Target: the CRISPR-associated protein cas5 family protein from Clostridium, MKFKKIKIISEFAHFKIPYGSKIQSTYEIPPISTVIGIVKNLFYDRNYNLQNVVFGYTFEYKKKTYDIQKIYKDINLTEKALRERYNSDGYWISDVCKIEYLYKPILTIYIDIDKKFTIKEPLNLGKTDCLAKIVEIKDIEIEEKRSVATNQYTSINIGEGVIKRIACDTLYNLNKGIYDINTLLVRENSIFNSKWTISDENKGVFLWQKKEGSLYEF

Starting binder, a small protein made of helices: SEEKMLKDQEEVIRFYENFNLTFEDVIYLFEKLKKKYKKKNQKEYLYDIIAKYGQYPLYGLVDEVFS

Modelled complex:
Amino acid sequence: MKFKKIKIISEFAHFKIPYGSKIQSTYEIPPISTVIGIVKNLFYDRNYNLQNVVFGYTFEYKKKTYDIQKIYKDINLTEKALRERYNSDGYWISDVCKIEYLYKPILTIYIDIDKKFTIKEPLNLGKTDCLAKIVEIKDIEIEEKRSVATNQYTSINIGEGVIKRIACDTLYNLNKGIYDINTLLVRENSIFNSKWTISDENKGVFLWQKKEGSLYEF
Amino acid sequence: SEEKMLKDQEEVIRFYENFNLTFEDVIYLFEKLKKKYKKKNQKEYLYDIIAKYGQYPLYGLVDEVFS
Repeated sequence: MKFKKIKIISEFAHFKIPYGSKIQSTYEIPPISTVIGIVKNLFYDRNYNLQNVVFGYTFEYKKKTYDIQKIYKDINLTEKALRERYNSDGYWISDVCKIEYLYKPILTIYIDIDKKFTIKEPLNLGKTDCLAKIVEIKDIEIEEKRSVATNQYTSINIGEGVIKRIACDTLYNLNKGIYDINTLLVRENSIFNSKWTISDENKGVFLWQKKEGSLYEF
Repeated sequence: SEEKMLKDQEEVIRFYENFNLTFEDVIYLFEKLKKKYKKKNQKEYLYDIIAKYGQYPLYGLVDEVFS
């Protein structure tokens, strides 16, 4: 099968875990929603319906690091609305925040898309200060061949890694319950046996199929 | 005005970037924007702001609220 390989690097990445704490923690592998959003951004057609696509991605970084930032806040529309919603200053507001960063990230996306590539906005890996650069785009082959795969999300039935709830596209699932909105249970695997191999690299990749607003193992 | 709408939209996106909001919080804030500026097309402007600040997970929430 023919795929686009898109390799992206940065000095830092931050894939915000959306649930509140005094520490802004990061996923150690970008959630599917981030990867899909990057693909939409690369084609400058965010209304483009990514239906019936097959995609996978690998991610690595040198180390996890931290920064301490003072976050400026004012009485504004957003803060006022949230105070009304929670009847308090709430958990989301902090003057000083410890922010997790992933140093020297490399994101490689594999997607079966036949669209012209255009970029009109900056590319970021999670935050404005995580400016990213595309260093490789090429056509590659992925074949049904067992091989070792590393550092990827899979469906929960594959591997022995930790189960995590990650963000996905809100249009993937017709179940609109508060617990299932925009999230998916996945397994974060450091190593597993994949049924798909990137031919020229002899490395495994887990493939998702986006079909009719839902995500499946391909 | 359009300028005020864009400022409010940018505020919501930057607030999400800088603070730990849930997706439910963002949906709530988008509903507030939808109500406040109900006669204006907000969707494409929000897409551009999300792209500007790299808050890509929010694309689906825009689609949910402003569909």

Every structure below is a model, and every effect on binding comes from a computation, not an experiment.

### Step 1: Y47->F/A51->K

Both swaps sat on helix 3 of the binder. Y47 packed against target R46 and N47, and A51, one helical turn further on, also rested on target R46.

Taken on its own, the Y47->F/A51->K pair was predicted to disfavor binding strongly, so the starting binder remained the parent. The model no longer placed the binder confidently on the target, leaving no reliable new contacts to read. One plausible factor is charge: K51 would have put a positive side chain near the positive R46. The two swaps were made together, however, so neither can be blamed alone.

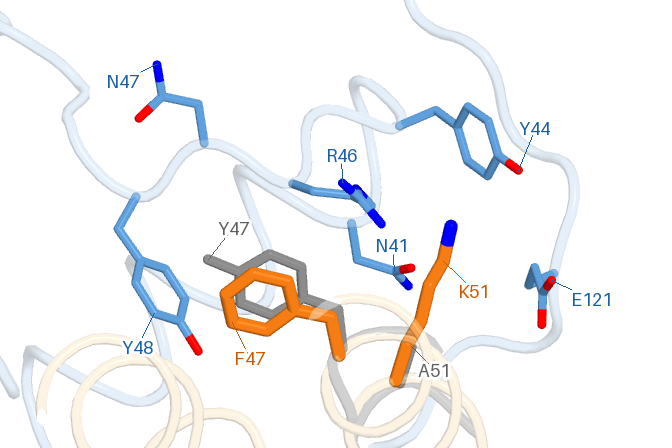
Close-up of Y47->F and A51->K near target residues R46 and N47, with the old side chains in gray, the new ones in orange and the target's residues in blue. These views use one predicted model apiece and draw its polar contacts as dashes; some don't hold up in repeat predictions, and the text doesn't count them.

### Step 2: P57->D

P57 sat on helix 4 of the binder, where its nonpolar ring lay against target S33.

Once the P57->D variant was adopted, the binder was predicted to bind the target more tightly, and it became the new parent. D57 still touched S33. Nearby, the binder's Y59 gained packing on target N41, while Y56 gave up its packing on target T34. The likely reason is polarity, since a charged side chain suits a serine-lined surface better than a greasy one does. The contacts themselves changed little.

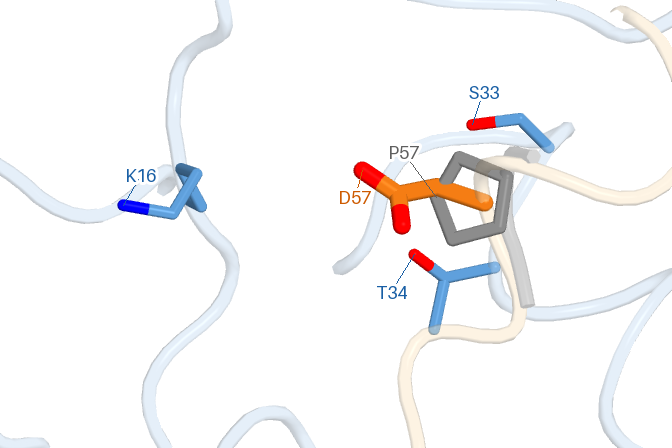
Close-up of P57->D beside target residues S33 and T34.

### Step 3: F19->N/L61->I

F19 lay in the loop after helix 1 of the binder. Its ring packed on target I71, K73 and W92, and its backbone hydrogen-bonded to target K16. L61, on helix 4, made only slight contact with target N182.

Applied to this binder, F19->N/L61->I was predicted to be neutral for binding, and the parent stayed as it was. N19 kept the backbone bond to K16 but lost the ring's packing, and I61 had no lasting contact. Elsewhere, F23 gained packing on target I181 and D8 lost its packing on target L77. The aromatic ring at position 19 may have been adding little, perhaps because its surroundings are partly polar.

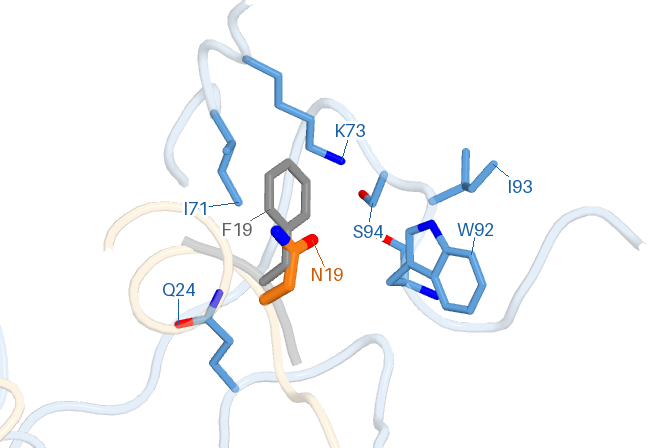
Close-up of F19->N near target residues I71, K73 and W92.

### Step 4: L29->M/D63->E

L29, on helix 2 of the binder, packed on target T78 and L82. D63, on helix 4, formed a salt bridge with target K40.

Taken on its own, the L29->M/D63->E pair was predicted to be binding-neutral, so it was not carried forward. M29 spread over target L77, T78, A81 and L82, whereas E63 kept only light contact around K40 and the salt bridge was gone. E11 also lost its packing on T78. The wider nonpolar contact from methionine may have offset the weaker charge pairing.

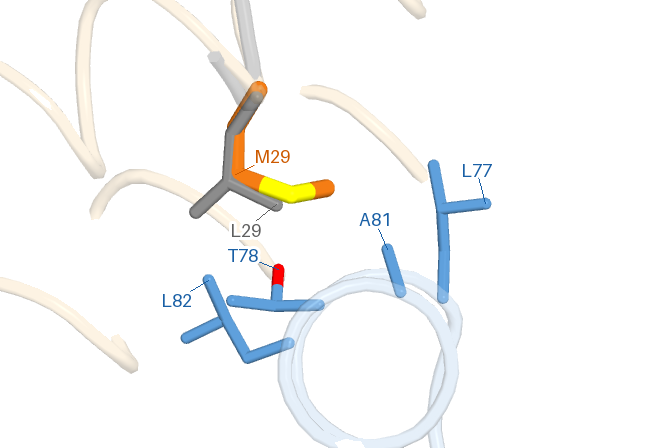
Close-up of L29->M among target residues L77, T78, A81 and L82.

### Step 5: L29->A/D57->S/E64->H

This step returned to L29 and its packing on target T78 and L82. It also changed D57, which touched target S33, and E64, a helix 4 residue whose side chain hydrogen-bonded to target N182.

With the L29->A/D57->S/E64->H variant in place, the binder was predicted to bind the target more loosely, and the parent was kept. All three new side chains made only faint contact: A29 with T78, S57 with S33 and T34, and H64 with Y179. F15 also lost its packing on target E79 and W92. Alanine's small size probably left the nonpolar patch under helix 2 poorly covered, but the three effects cannot be separated.

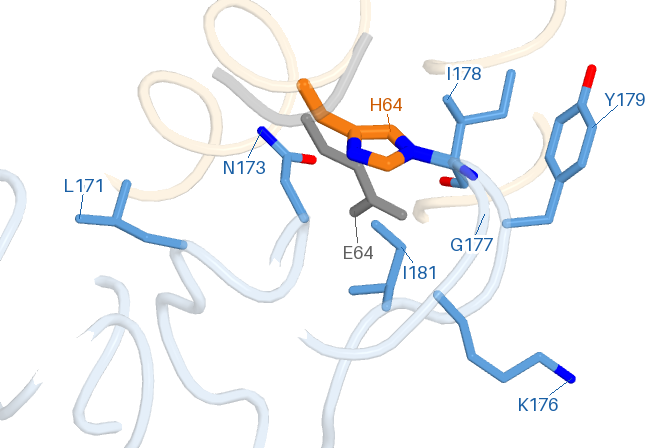
Close-up of E64->H near target residues L171, N173 and Y179.

### Step 6: E11->P/E17->D/L61->F

E11 and E17 both lay on helix 1 of the binder. E11 packed on target N76, L77 and T78, and its side chain hydrogen-bonded to the backbone of L77 and T78 and to the T78 side chain. E17 hydrogen-bonded to T128 with its side chain and to K127 through its backbone. L61 only grazed N182.

Applied to this binder, E11->P/E17->D/L61->F was predicted to be strongly detrimental to binding, and the parent was unchanged. The model lost its confident placement of the binder. Proline is a likely contributor, because it tends to disrupt helices and cannot replace glutamate's hydrogen bonds. The trio does not reveal what E17->D or L61->F did.

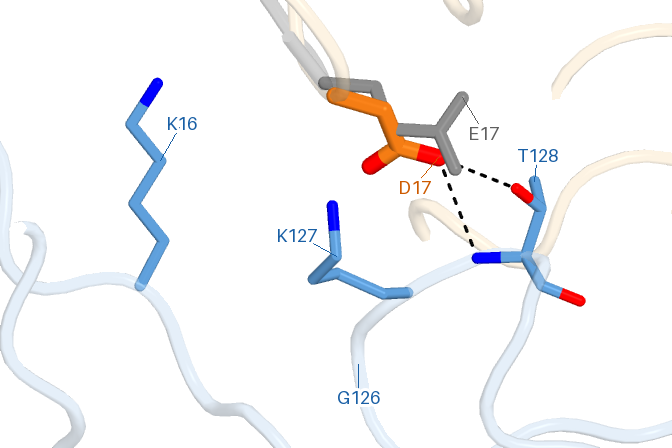
Close-up of E17->D near target residues K127 and T128.

### Step 7: E64->F

E64 was changed again, this time alone. Its side chain still hydrogen-bonded to target N182.

Taken on its own, E64->F was predicted to be binding-neutral, and the parent stayed in place. F64 gave up the hydrogen bond and packed on target L171 instead. A polar contact had been traded for a nonpolar one, and the two may be worth about the same here.

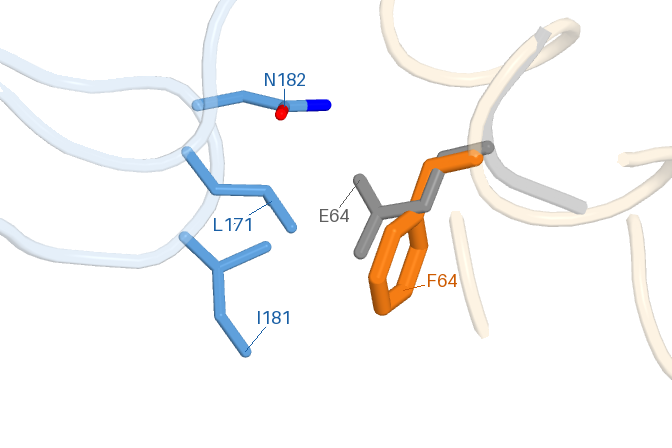
Close-up of E64->F between target residues L171 and N182.

### Step 8: F23->H/E24->F

These neighbors began helix 2 of the binder. F23 packed on target P18, A167 and N182, while the negative E24 sat close to the equally negative target D180.

With the F23->H/E24->F variant in place, the binder was predicted to bind the target as before, so the parent was retained. H23 held on to P18 only, and F24 packed on target Y179, D180 and I181. E11 exchanged packing on N76 for packing on I75. The new aromatic contact, along with relief from the like charge, may have balanced what position 23 lost.

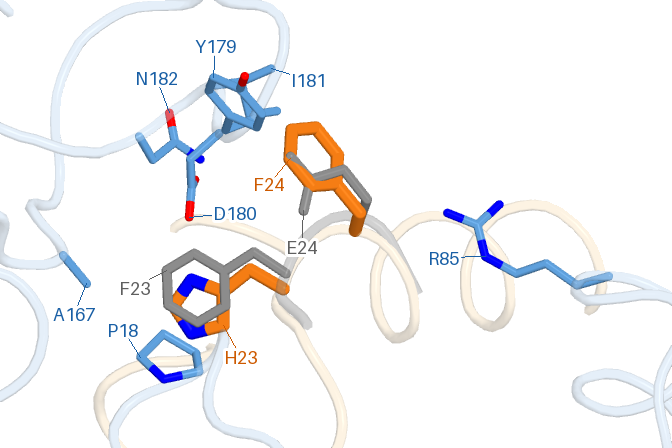
Close-up of F23->H and E24->F near target residues P18, A167, Y179 and D180.

### Step 9: E17->D/E64->F

E17 again offered its hydrogen bonds to target K127 and T128, and E64 its bond to N182. Both were swapped in the same parent.

Applied to this binder, E17->D/E64->F was predicted to be beneficial for binding the target, and the double variant became the new parent. D17 kept the bonds to K127 and T128, packed on T128 and added a backbone hydrogen bond to K16. F64 packed on L171. The binder's Y53 gained a backbone hydrogen bond to T128, though F19 lost its own to K16. Because E64->F alone had been neutral, the gain probably depended on E17->D, either by itself or in combination. The shorter acid seems to fit at least as well beside T128.

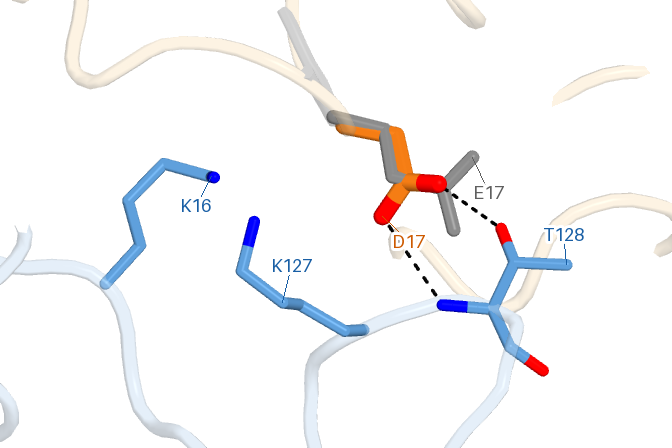
Close-up of E17->D near target residues K16, K127 and T128.

### Step 10: N18->V/F64->Y

N18, near the end of helix 1 of the binder, hydrogen-bonded to target Q24 through its backbone and packed on target I71. F64 packed on L171.

Taken on its own, the N18->V/F64->Y pair was predicted to be binding-neutral, and the parent was kept. V18 preserved both contacts, Y64 reached I181 as well as L171, and E11 regained packing on T78. Since the bond at position 18 comes from the backbone, it could survive a change of side chain.

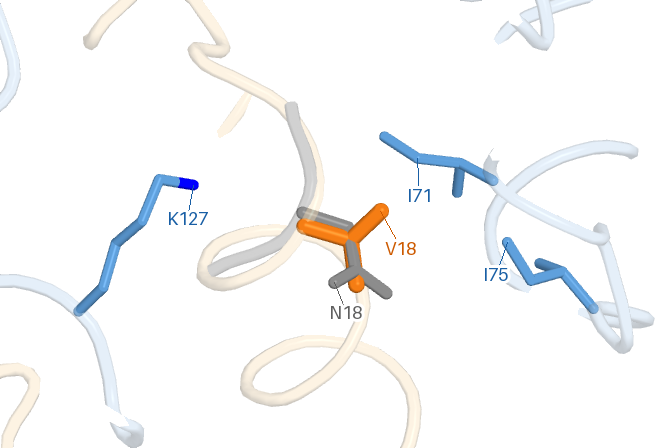
Close-up of N18->V near target residue I71.

### Step 11: F19->N

F19->N was now tried alone. In this parent, F19 packed on target I71, K73 and W92 and no longer had its backbone bond to K16.

With the F19->N variant in place, the binder was predicted to bind the target as before, so the swap was not carried forward. N19 made only light contact with K16, Q24 and W92. E11 gained a hydrogen bond to N76, while D17 lost its backbone bond to K16. As before, losing the ring cost little, which suggests that this spot does not require an aromatic side chain.

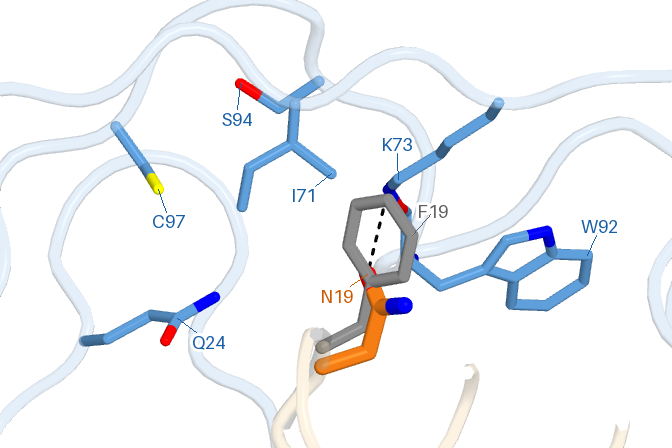
Close-up of F19->N near target residues I71, K73 and W92.

### Step 12: T22->V/D25->I

T22, in the loop before helix 2 of the binder, packed on target Y19. D25, on helix 2, formed a salt bridge with target R85, hydrogen-bonded to Y86 and Y91, and packed on L82 and Y86.

Applied to this binder, T22->V/D25->I was predicted to be strongly detrimental to binding, and the parent stayed. No confident placement remained. Isoleucine has no charge to pair with R85 and cannot hydrogen-bond to the tyrosines, which probably mattered, although T22->V may have contributed.

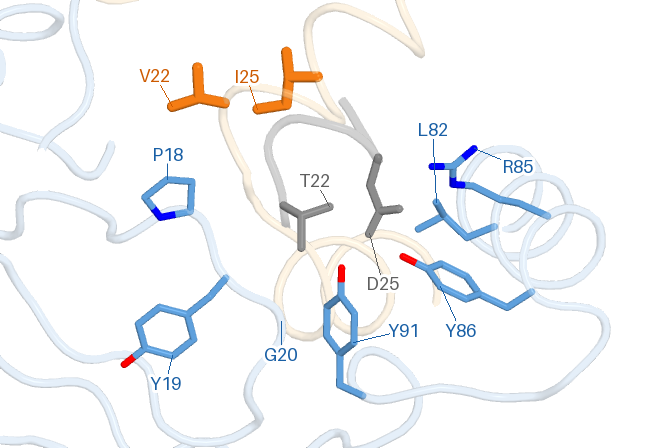
Close-up of T22->V and D25->I laid onto the earlier design's pose, near target residues Y19, R85, Y86 and Y91.

### Step 13: T22->F/G54->N

T22 still packed on target Y19. G54, in the loop before helix 4 of the binder, came only lightly against target N124 and G126.

Taken on its own, the T22->F/G54->N pair was predicted to disfavor binding strongly, and the parent was left unchanged. Here the binder kept its place. F22 packed on Y19 and G20, and N54 formed a hydrogen bond to N124, but Y56 lost its own bonds to N124 and L21 lost packing on Y91. N54 may have displaced Y56 from a shared partner. Even so, these changes do not fully explain so large a drop.

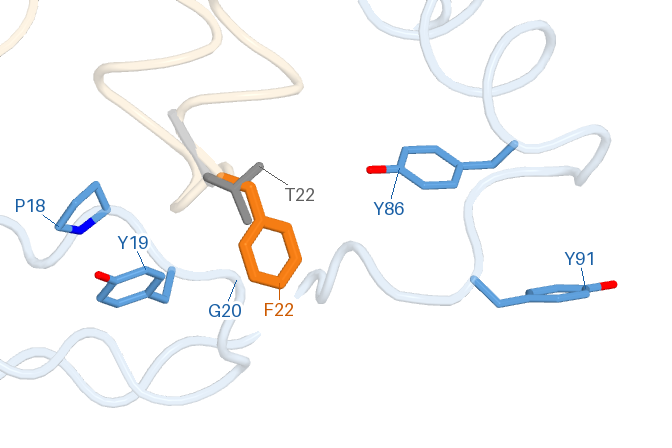
Close-up of T22->F near target residues Y19, G20 and Y91.

### Step 14: N18->R/F19->N/T22->S

Three neighboring positions changed together. N18 had its backbone bond to target Q24 and packing on I71, F19 packed on I71, K73 and W92, and T22 packed on Y19.

Once the N18->R/F19->N/T22->S variant was adopted, the binder was predicted to bind the target more tightly, and it became the new parent. R18 kept the backbone bond, N19 hydrogen-bonded to K73, and S22 still packed on Y19 while gaining a backbone bond to Y91. N20 also bonded to H14. F23 lost packing on P18 and T183. A more polar loop appears to suit this polar stretch of target. F19->N alone had been neutral, so the gain came from the other swaps or from the combination.

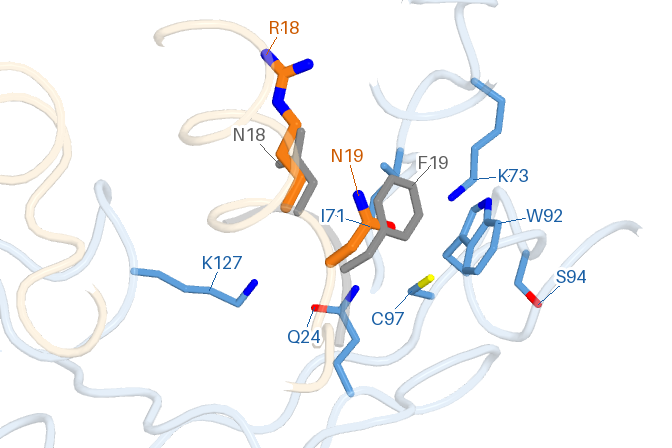
Close-up of N18->R and F19->N near target residues Q24, I71, K73 and W92.

### Step 15: F15->L/L29->R/G60->L

F15, on helix 1 of the binder, packed on target T78, L82 and W92. L29 packed on T78 and L82, and G60, on helix 4, lightly touched D169 and L171.

Applied to this binder, F15->L/L29->R/G60->L was predicted to be detrimental to binding, so the parent held. The whole binder shifted. L15 packed on I75, R29 turned to N76, and L60 reached S33 and D169, while E11 lost its hydrogen bonds to the backbone of L77 and T78. Losing an aromatic ring and placing a charge over a nonpolar patch probably both hurt, but the swaps were not tested apart.

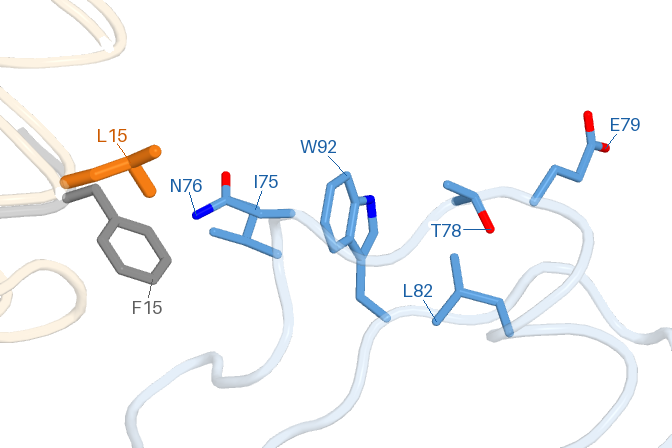
Close-up of F15->L near target residues I75, T78, L82 and W92.

### The resulting design

The best design overall was the parent from step 14, which combined E17->D, N18->R, F19->N, T22->S, P57->D and E64->F. It was predicted to bind far better than the starting binder: SEEKMLKDQEEVIRFYDRNNLSFEDVIYLFEKLKKKYKKKNQKEYLYDIIAKYGQYDLYGLVDFVFS

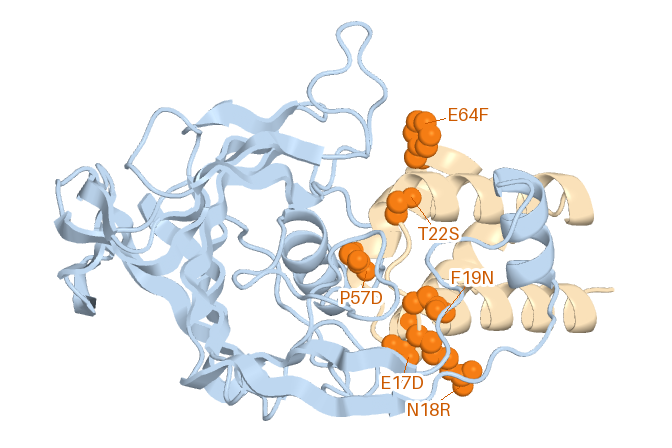
The whole complex, with the target in pale blue, the binder in pale orange and the side chains that differ from the start shown as orange spheres.

### What this target wants from a binder

The predictions favor a nonpolar core on helices 1 and 2, with F15 and L29 covering target T78 and L82. Methionine was tolerated at position 29, while alanine and arginine appeared only in weaker combinations. Acids should frame this core: E11 for L77 and T78, and D25 for R85, Y86 and Y91. Replacing either with a residue that cannot make those bonds coincided with a severe predicted loss, though always alongside other swaps.

At position 17, an acid is favored beside T128, with aspartate the likelier choice. The following loop appears to reward polarity: asparagine can replace phenylalanine at 19, and small, polar threonine or serine fits at 22, where valine and phenylalanine both featured in losing pairs.

On helix 4, aspartate is favored over proline at 57, near S33, and Y56 and Y59 supply aromatic packing and hydrogen bonds around N41 and N124. Position 64 is forgiving, accepting glutamate, phenylalanine or tyrosine. On helix 3, Y47 and D48 meet target R46, so adding positive charge there looks risky. Above all, the predictions advise against proline in helix 1, and against giving up the charge pairing at D25.